Designing a helical binder for a site of mixed chemistry

How can one small protein complement both oily and charged surface? The site considered here is largely helical, with leucine, isoleucine and tyrosine side chains lying among lysines, an arginine and polar or acidic groups. A binder must cover the nonpolar parts without leaving charges buried and unpaired. The target is described as a staphylococcal protein from Bacteroidaceae, and the sequence may be just one domain of it.

Target sequence: MTLYDTKMMSLLNKLKEYDNQIIMLEKELKALIDQYSDGVTLKQQITLYQLMRSDLNYKNNKKIIESKLTLLRAERDKYYTDEMVNIQRMMDYI

Starting design, a 93-residue minibinder: MTPEEALAAIEAARSLLQDLEADLRAIRREPDLDDIKDGIDDNEWLMEALERLKRMMAEAGIDSPGIDAENRRIYSIAERNKAELLRLQRENS

The two are predicted to dock like this:
Amino acid sequence: MTLYDTKMMSLLNKLKEYDNQIIMLEKELKALIDQYSDGVTLKQQITLYQLMRSDLNYKNNKKIIESKLTLLRAERDKYYTDEMVNIQRMMDYI
Amino acid sequence: MTPEEALAAIEAARSLLQDLEADLRAIRREPDLDDIKDGIDDNEWLMEALERLKRMMAEAGIDSPGIDAENRRIYSIAERNKAELLRLQRENS
Repeated sequence: MTLYDTKMMSLLNKLKEYDNQIIMLEKELKALIDQYSDGVTLKQQITLYQLMRSDLNYKNNKKIIESKLTLLRAERDKYYTDEMVNIQRMMDYI
Repeated sequence: MTPEEALAAIEAARSLLQDLEADLRAIRREPDLDDIKDGIDDNEWLMEALERLKRMMAEAGIDSPGIDAENRRIYSIAERNKAELLRLQRENS
């Protein structure tokens, strides 16, 4: 296995770790919304949603999760970009 | 689903739309990217709820031209609200 192959496998594995963390946060966000989906009737579901959107705890928790997602997506993109540059520099040096 | 449940659902949708339109008016006065994103999500949620109502009425054999017309009206307004919020998002990014 070449040094290039090892570096690319490490890159792909790290990207998978980022993607797994992003998926977990997306599930957490969905679970936050779903706590207001216990209504039996559609009227109840709409009424619960109306209450949810005015609930300060919900709004704060949503912002926290969305901020984490924004940061994590940016970190993933930066890691990919920086590591691809490093790999290209390594290939140019050899 | 019963006709009474369908009527209650469309009335609840109308009430939610009123809140979303009040929020949009506030956003126009003082744009904020978090508020804009929330508004997009909320109008989209309402559109999906109205689609569910239409399916539930069809499955139950409920034929109410009045509810159908109101559904289309609320849906069209929510869709327009979402489009305006997307424009505001681009302008404030």

All structures and outcomes here are computed, and none has been confirmed by experiment.

The binder meets the target with its first two helices. Each mutant is made from the running best, initially the starting design, and compared with it. Edits always refer to the binder.

What happens with p.Ala9Leu + p.Ser15Leu + p.Lys37Ala? Prediction: the mutant comes out far behind, with no reliable placement on the target. In the starting design, Ala9 rests against target Leu42, Ser15 hydrogen-bonds to target Gln50, and Lys37 forms a salt bridge with target Glu66. Crowding at position 9 or the removal of either polar group could be responsible.

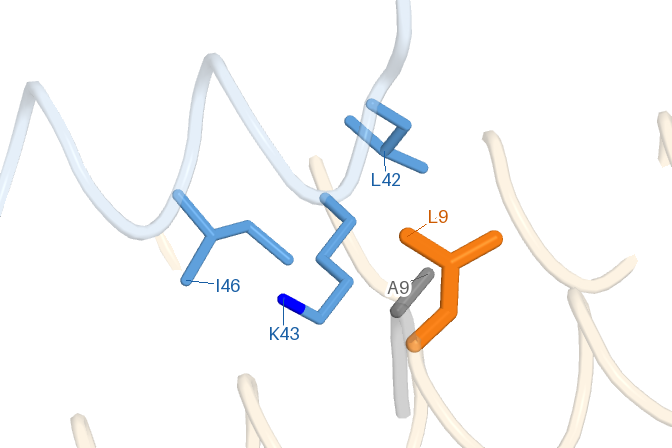
The p.Ala9Leu edit near target Leu42, Lys43 and Ile46, with the old side chain gray, the new one orange and target residues blue. Throughout, dashed lines are the polar contacts of just the one model drawn; only those that persist from model to model count as bonds in the text.

How does p.Leu16Glu + p.Ala49Val + p.Leu53Gln fare? Prediction: it falls far behind and finds no dependable pose. Leu16 lies against target Ile46, Tyr49 and Gln50, Leu53 meets target Leu42, and Ala49 grazes target Leu42 and Ile46. Putting charged or polar groups on this oily surface is probably costly, though no edit is isolated.

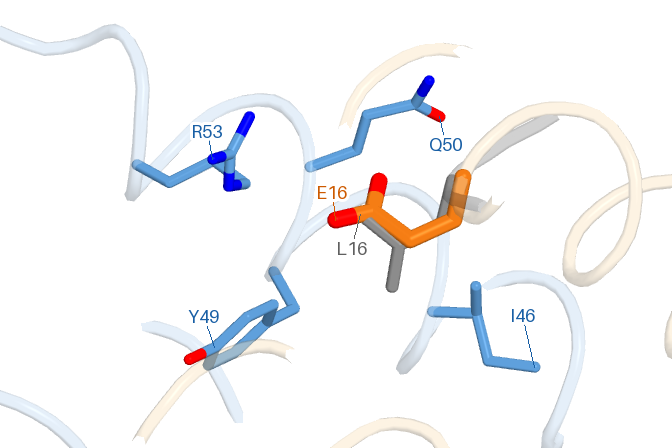
The p.Leu16Glu edit, laid onto the earlier design's pose, with target Ile46, Tyr49, Gln50 and Arg53.

What does p.Asp23Asn do alone? Prediction: it comes out about level, so the starting design stays. The neutral amide gives up the salt bridge to target Arg53 and only brushes that residue. Binder Asp34 and Asp41 also lose their salt bridges, while Asp19 gains packing on target Gln50. The charge at position 23 appears dispensable.

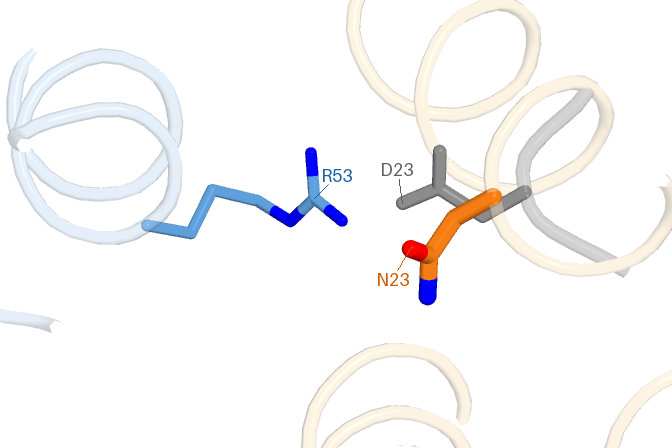
The p.Asp23Asn edit beside target Arg53.

Where does p.Trp45Phe + p.Glu79Leu + p.Leu88Ile land? Prediction: it roughly ties and is set aside. Phenylalanine covers target Ile46 and Tyr49 as tryptophan does, suggesting that a smaller ring can serve here. Binder positions 79 and 88, in the third helix, make no lasting contact with the target. The salt bridges from binder Lys37 and Asp38 disappear without evident net cost.

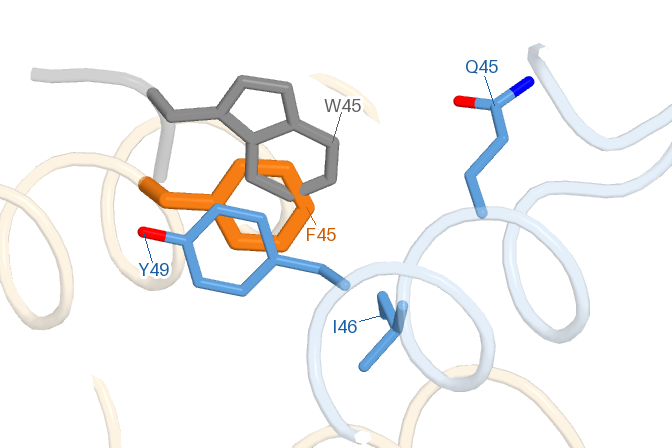
The p.Trp45Phe edit with target Gln45, Ile46 and Tyr49.

What follows from p.Ala13Trp? Prediction: this single edit leaves the mutant far behind, without a credible docked arrangement. Ala13, in the first helix, only just reaches target Ile46. A lightly engaged residue need not have free space around it, and the bulky indole probably disrupts either the interface or the packing of the binder's own helices.

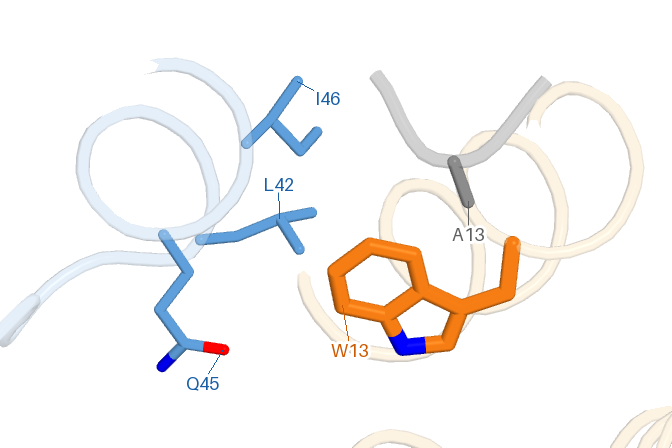
The p.Ala13Trp edit near target Leu42, Gln45 and Ile46.

And p.Met56Gln + p.Ala69Arg + p.Glu79Gln? Prediction: the mutant comes out ahead and becomes the running best, carrying all three edits forward. Met56 packs against target Leu42, whereas Gln56 hardly reaches it, and positions 69 and 79 in the third helix have no steady partner on the target. Binder Trp45 gains contact with target Gln45, and binder Ala49 with target Ile46. The second helix may sit better, but the contacts do not reveal which edit helps.

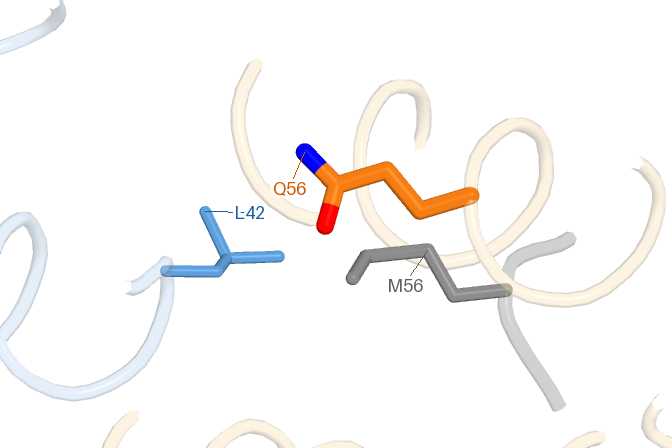
The p.Met56Gln edit beside target Leu42.

How does p.Trp45Met compare? Prediction: it finishes about even and is not kept. Tryptophan in the running best touches target Ile33, Gln45, Ile46 and Tyr49 and hydrogen-bonds to target Asp34. Methionine retains only Ile46 and Tyr49, so nonpolar cover of that pair seems to matter more than a ring or the hydrogen bond.

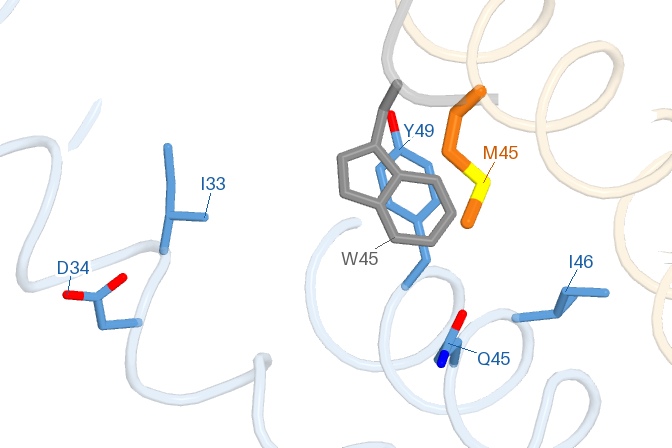
The p.Trp45Met edit with target Ile33, Asp34, Gln45, Ile46 and Tyr49.

What comes of p.Ala9Leu + p.Lys37Arg + p.Arg52Leu? Prediction: it trails by a wide margin, and its position on the target is uncertain. Before the edits, Ala9 meets target Leu42, Lys37 rests on target Glu66, and Arg52 skims target Leu42 and Gln45. Both mutants containing Leu9 lose their pose, which suggests limited room there without proving it.

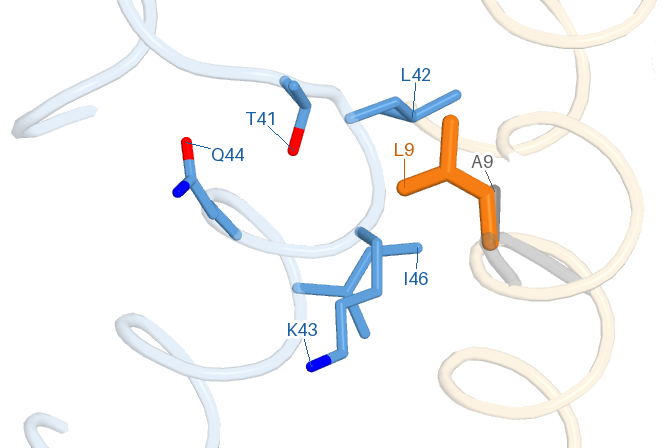
The p.Ala9Leu edit, laid onto the earlier design's pose, with target Thr41, Leu42, Lys43, Gln44 and Ile46.

What is the effect of p.Arg29Pro? Prediction: little changes, and the running best stands. Neither residue holds a contact with the target. Proline tends to break helices, but this position is near the end of the binder's first helix, where it may do little harm.

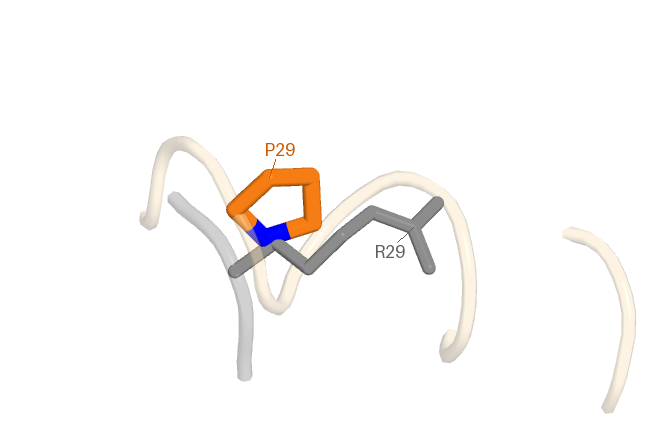
The p.Arg29Pro edit, with no target residue close enough to be drawn.

How does p.Leu16Met + p.Asp38Glu + p.Asp42Ile turn out? Prediction: it ends up far behind. Met16 keeps leucine's contacts with target Ile46 and Gln50 and adds Tyr49, but Glu38 loses aspartate's salt bridge to target Lys62. Ile42 still lies against target Tyr49 and Arg53, without the hydrogen bond and salt bridge that Asp42 makes to them. Binder Ser15 and Asp41 lose polar links too. Packing alone seems a poor substitute for this network, though the blame cannot be divided.

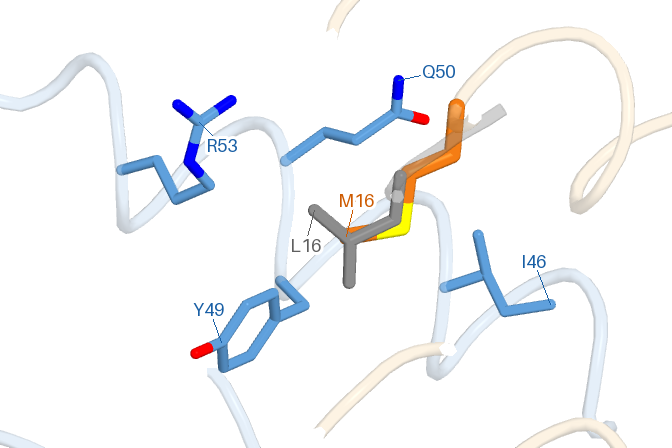
The p.Leu16Met edit with target Ile46, Tyr49, Gln50 and Arg53.

What about p.Ala8Lys + p.Asp23Ile + p.Asp41Tyr? Prediction: it comes out level and is not adopted. Lys8 touches target Lys43 as alanine does, and Ile23 forgoes the salt bridge to target Arg53. Tyr41 trades a salt bridge with target Lys62 for packing on target Tyr49. Binder Asp38 switches from target Lys62 to Lys59, which binder Asp35 also reaches. These charged partners look interchangeable, and moving acids away from target Glu66 may offset the losses.

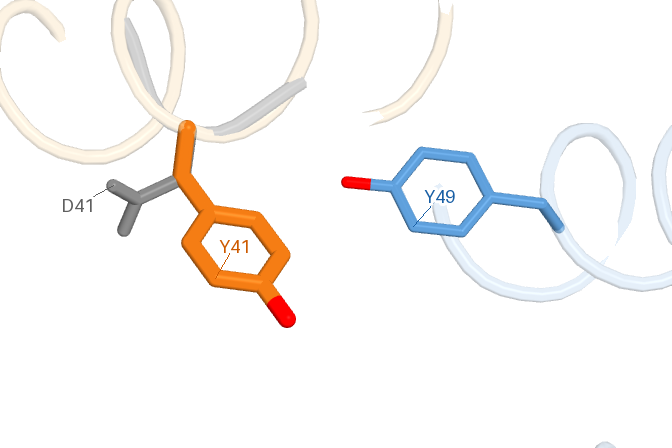
The p.Asp41Tyr edit beside target Tyr49, with the old binder laid onto the new pose.

Where does p.Leu16Ile + p.Asp42Met + p.Trp45Tyr stand? Prediction: the mutant is far behind, with no trustworthy binding geometry. All three edited residues face target Ile46 or Tyr49. Methionine cannot reproduce Asp42's salt bridge to target Arg53, and isoleucine branches closer to the backbone than Leu16. Since position 45 has accepted other side chains, the other two edits are likelier causes.

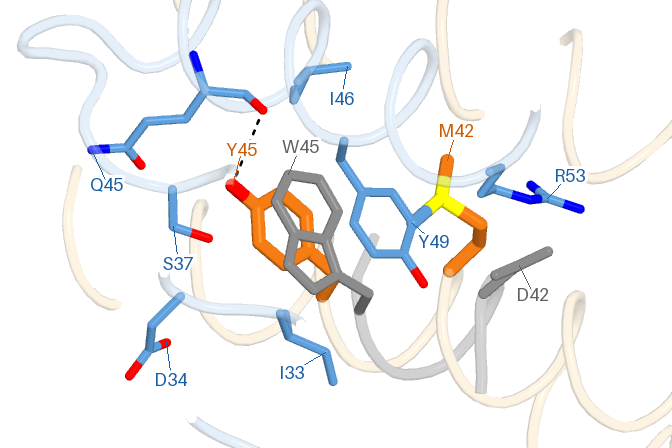
The p.Trp45Tyr and p.Asp42Met edits with target Ile33, Asp34, Ser37, Gln45, Ile46, Tyr49 and Arg53.

What does p.Glu48Pro bring? Prediction: it roughly matches the running best, which stays. The salt bridge to target Lys30 goes, as does the packing of binder Ala49 on target Ile46. That ion pair seems to add little, although the contacts do not explain why a proline within the second helix is tolerated.

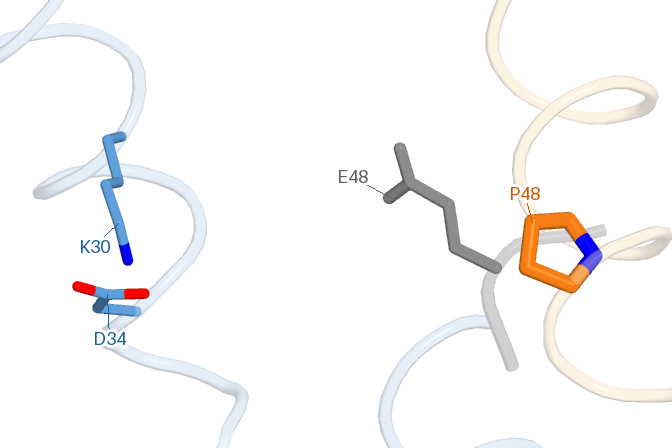
The p.Glu48Pro edit near target Lys30 and Asp34.

How does p.Ala8Phe + p.Lys37Arg + p.Leu53Tyr perform? Prediction: it is neither ahead nor behind, and is not carried forward. Each new side chain keeps its predecessor's partner: Phe8 meets target Lys43, Arg37 target Glu66 and Tyr53 target Leu42. These positions apparently have room to spare. The result also makes Arg37 an unlikely sole cause of the earlier setback alongside Leu9 and Leu52.

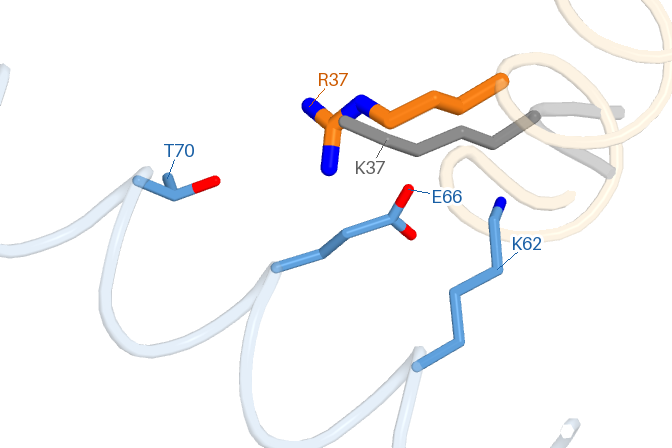
The p.Lys37Arg edit with target Lys62, Glu66 and Thr70.

What happens with p.Ala12Lys? Prediction: the mutant comes out far ahead and takes over as the running best. Lysine keeps alanine's contacts with target Lys43 and Ile46 and extends to Thr47. Elsewhere, binder Trp45 gains a hydrogen bond to target Ser37, while binder Ala49 loses contact with target Ile46. Lys12 forms no salt bridge, so its long hydrocarbon stem probably helps by covering more surface while its charged tip stays in water.

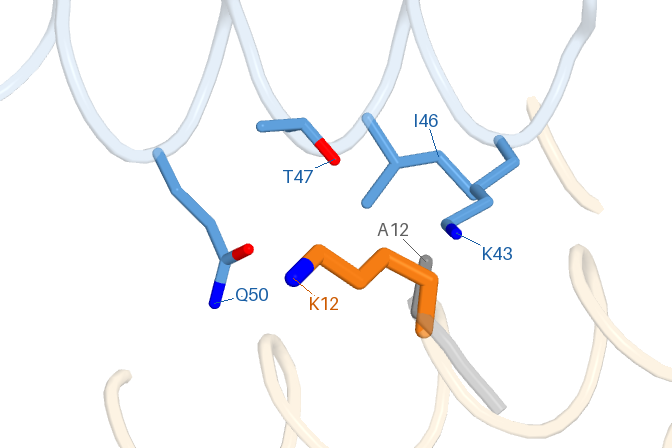
The p.Ala12Lys edit with target Lys43, Ile46, Thr47 and Gln50.

How does p.Lys37Val + p.Asp42Tyr + p.Trp45Phe compare? Prediction: it drops far behind. Val37 loses lysine's faint touch on target Lys62 and Glu66, and Phe45 retains only target Ile46 and Tyr49. Tyr42 packs against target Tyr49 and Arg53 and hydrogen-bonds to target Lys59, but lacks aspartate's polar links to the first two. Binder Asp19 picks up a salt bridge to target Arg53, evidently without rescuing the mutant. Loss of Asp42 is again a plausible cause.

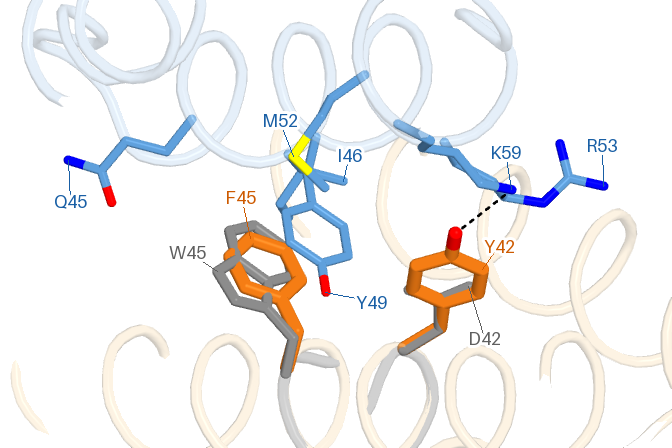
The p.Trp45Phe and p.Asp42Tyr edits with target Gln45, Ile46, Tyr49, Met52, Arg53 and Lys59, the old binder laid onto the new pose.

What results from p.Leu16Phe + p.Trp45Phe + p.Leu53Tyr? Prediction: it comes out behind. Phe16 adds target Tyr49 to leucine's partners, and Tyr53 stays on target Leu42, but Phe45 loses target Ile33, Ile46 and the hydrogen bond to Ser37. The hydrogen bond to target Gln50 passes from binder Ser15 to Lys12, and binder Ala8 leaves target Lys43. Phe45 and Tyr53 were each tolerated in earlier mutants, so Phe16, or the combination, may be shifting the fit.

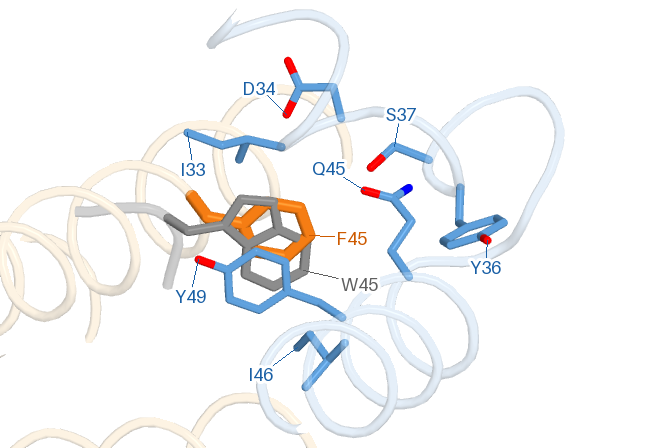
The p.Trp45Phe edit with target Ile33, Asp34, Tyr36, Ser37, Gln45, Ile46 and Tyr49.

The overall best design is p.Ala12Lys + p.Met56Gln + p.Ala69Arg + p.Glu79Gln. It comes out far ahead of the start in the prediction, with a confidently modelled interface.

Final sequence: MTPEEALAAIEKARSLLQDLEADLRAIRREPDLDDIKDGIDDNEWLMEALERLKRQMAEAGIDSPGIDRENRRIYSIAQRNKAELLRLQRENS

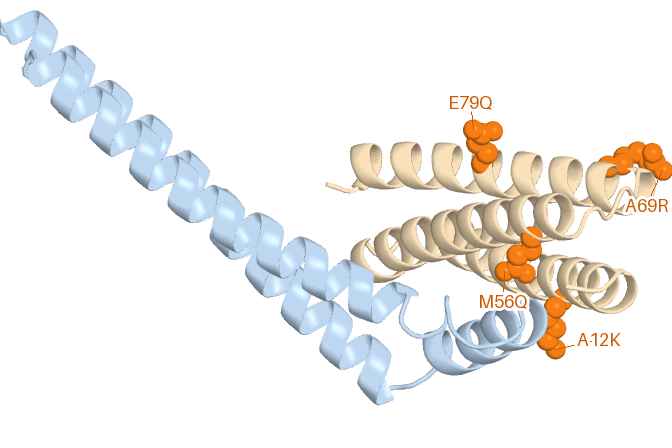
The whole final complex, with the target pale blue, the binder pale orange and side chains that differ from the start as orange spheres.

What, then, does this target want? The predictions favor nonpolar cover of target Leu42, Ile46 and Tyr49, supplied by binder Leu53, Leu16 and a sizeable side chain at 45, where tryptophan reaches furthest. They favor lysine at binder position 12, lying across target Lys43, Ile46 and Thr47, the clearest gain from a single edit. They also favor Asp42, which links target Tyr49 and Arg53, and the better designs keep binder Ser15 hydrogen-bonded to target Gln50. Every mutant replacing Leu16 or Asp42 comes out behind, although always with other edits present.

The salt bridges from binder positions 23, 37, 41 and 48 appear negotiable, and position 8 accepts larger residues. The predictions argue against tryptophan at binder position 13, probably against leucine at 9, and against trading the paired charge of Asp42 for packing alone.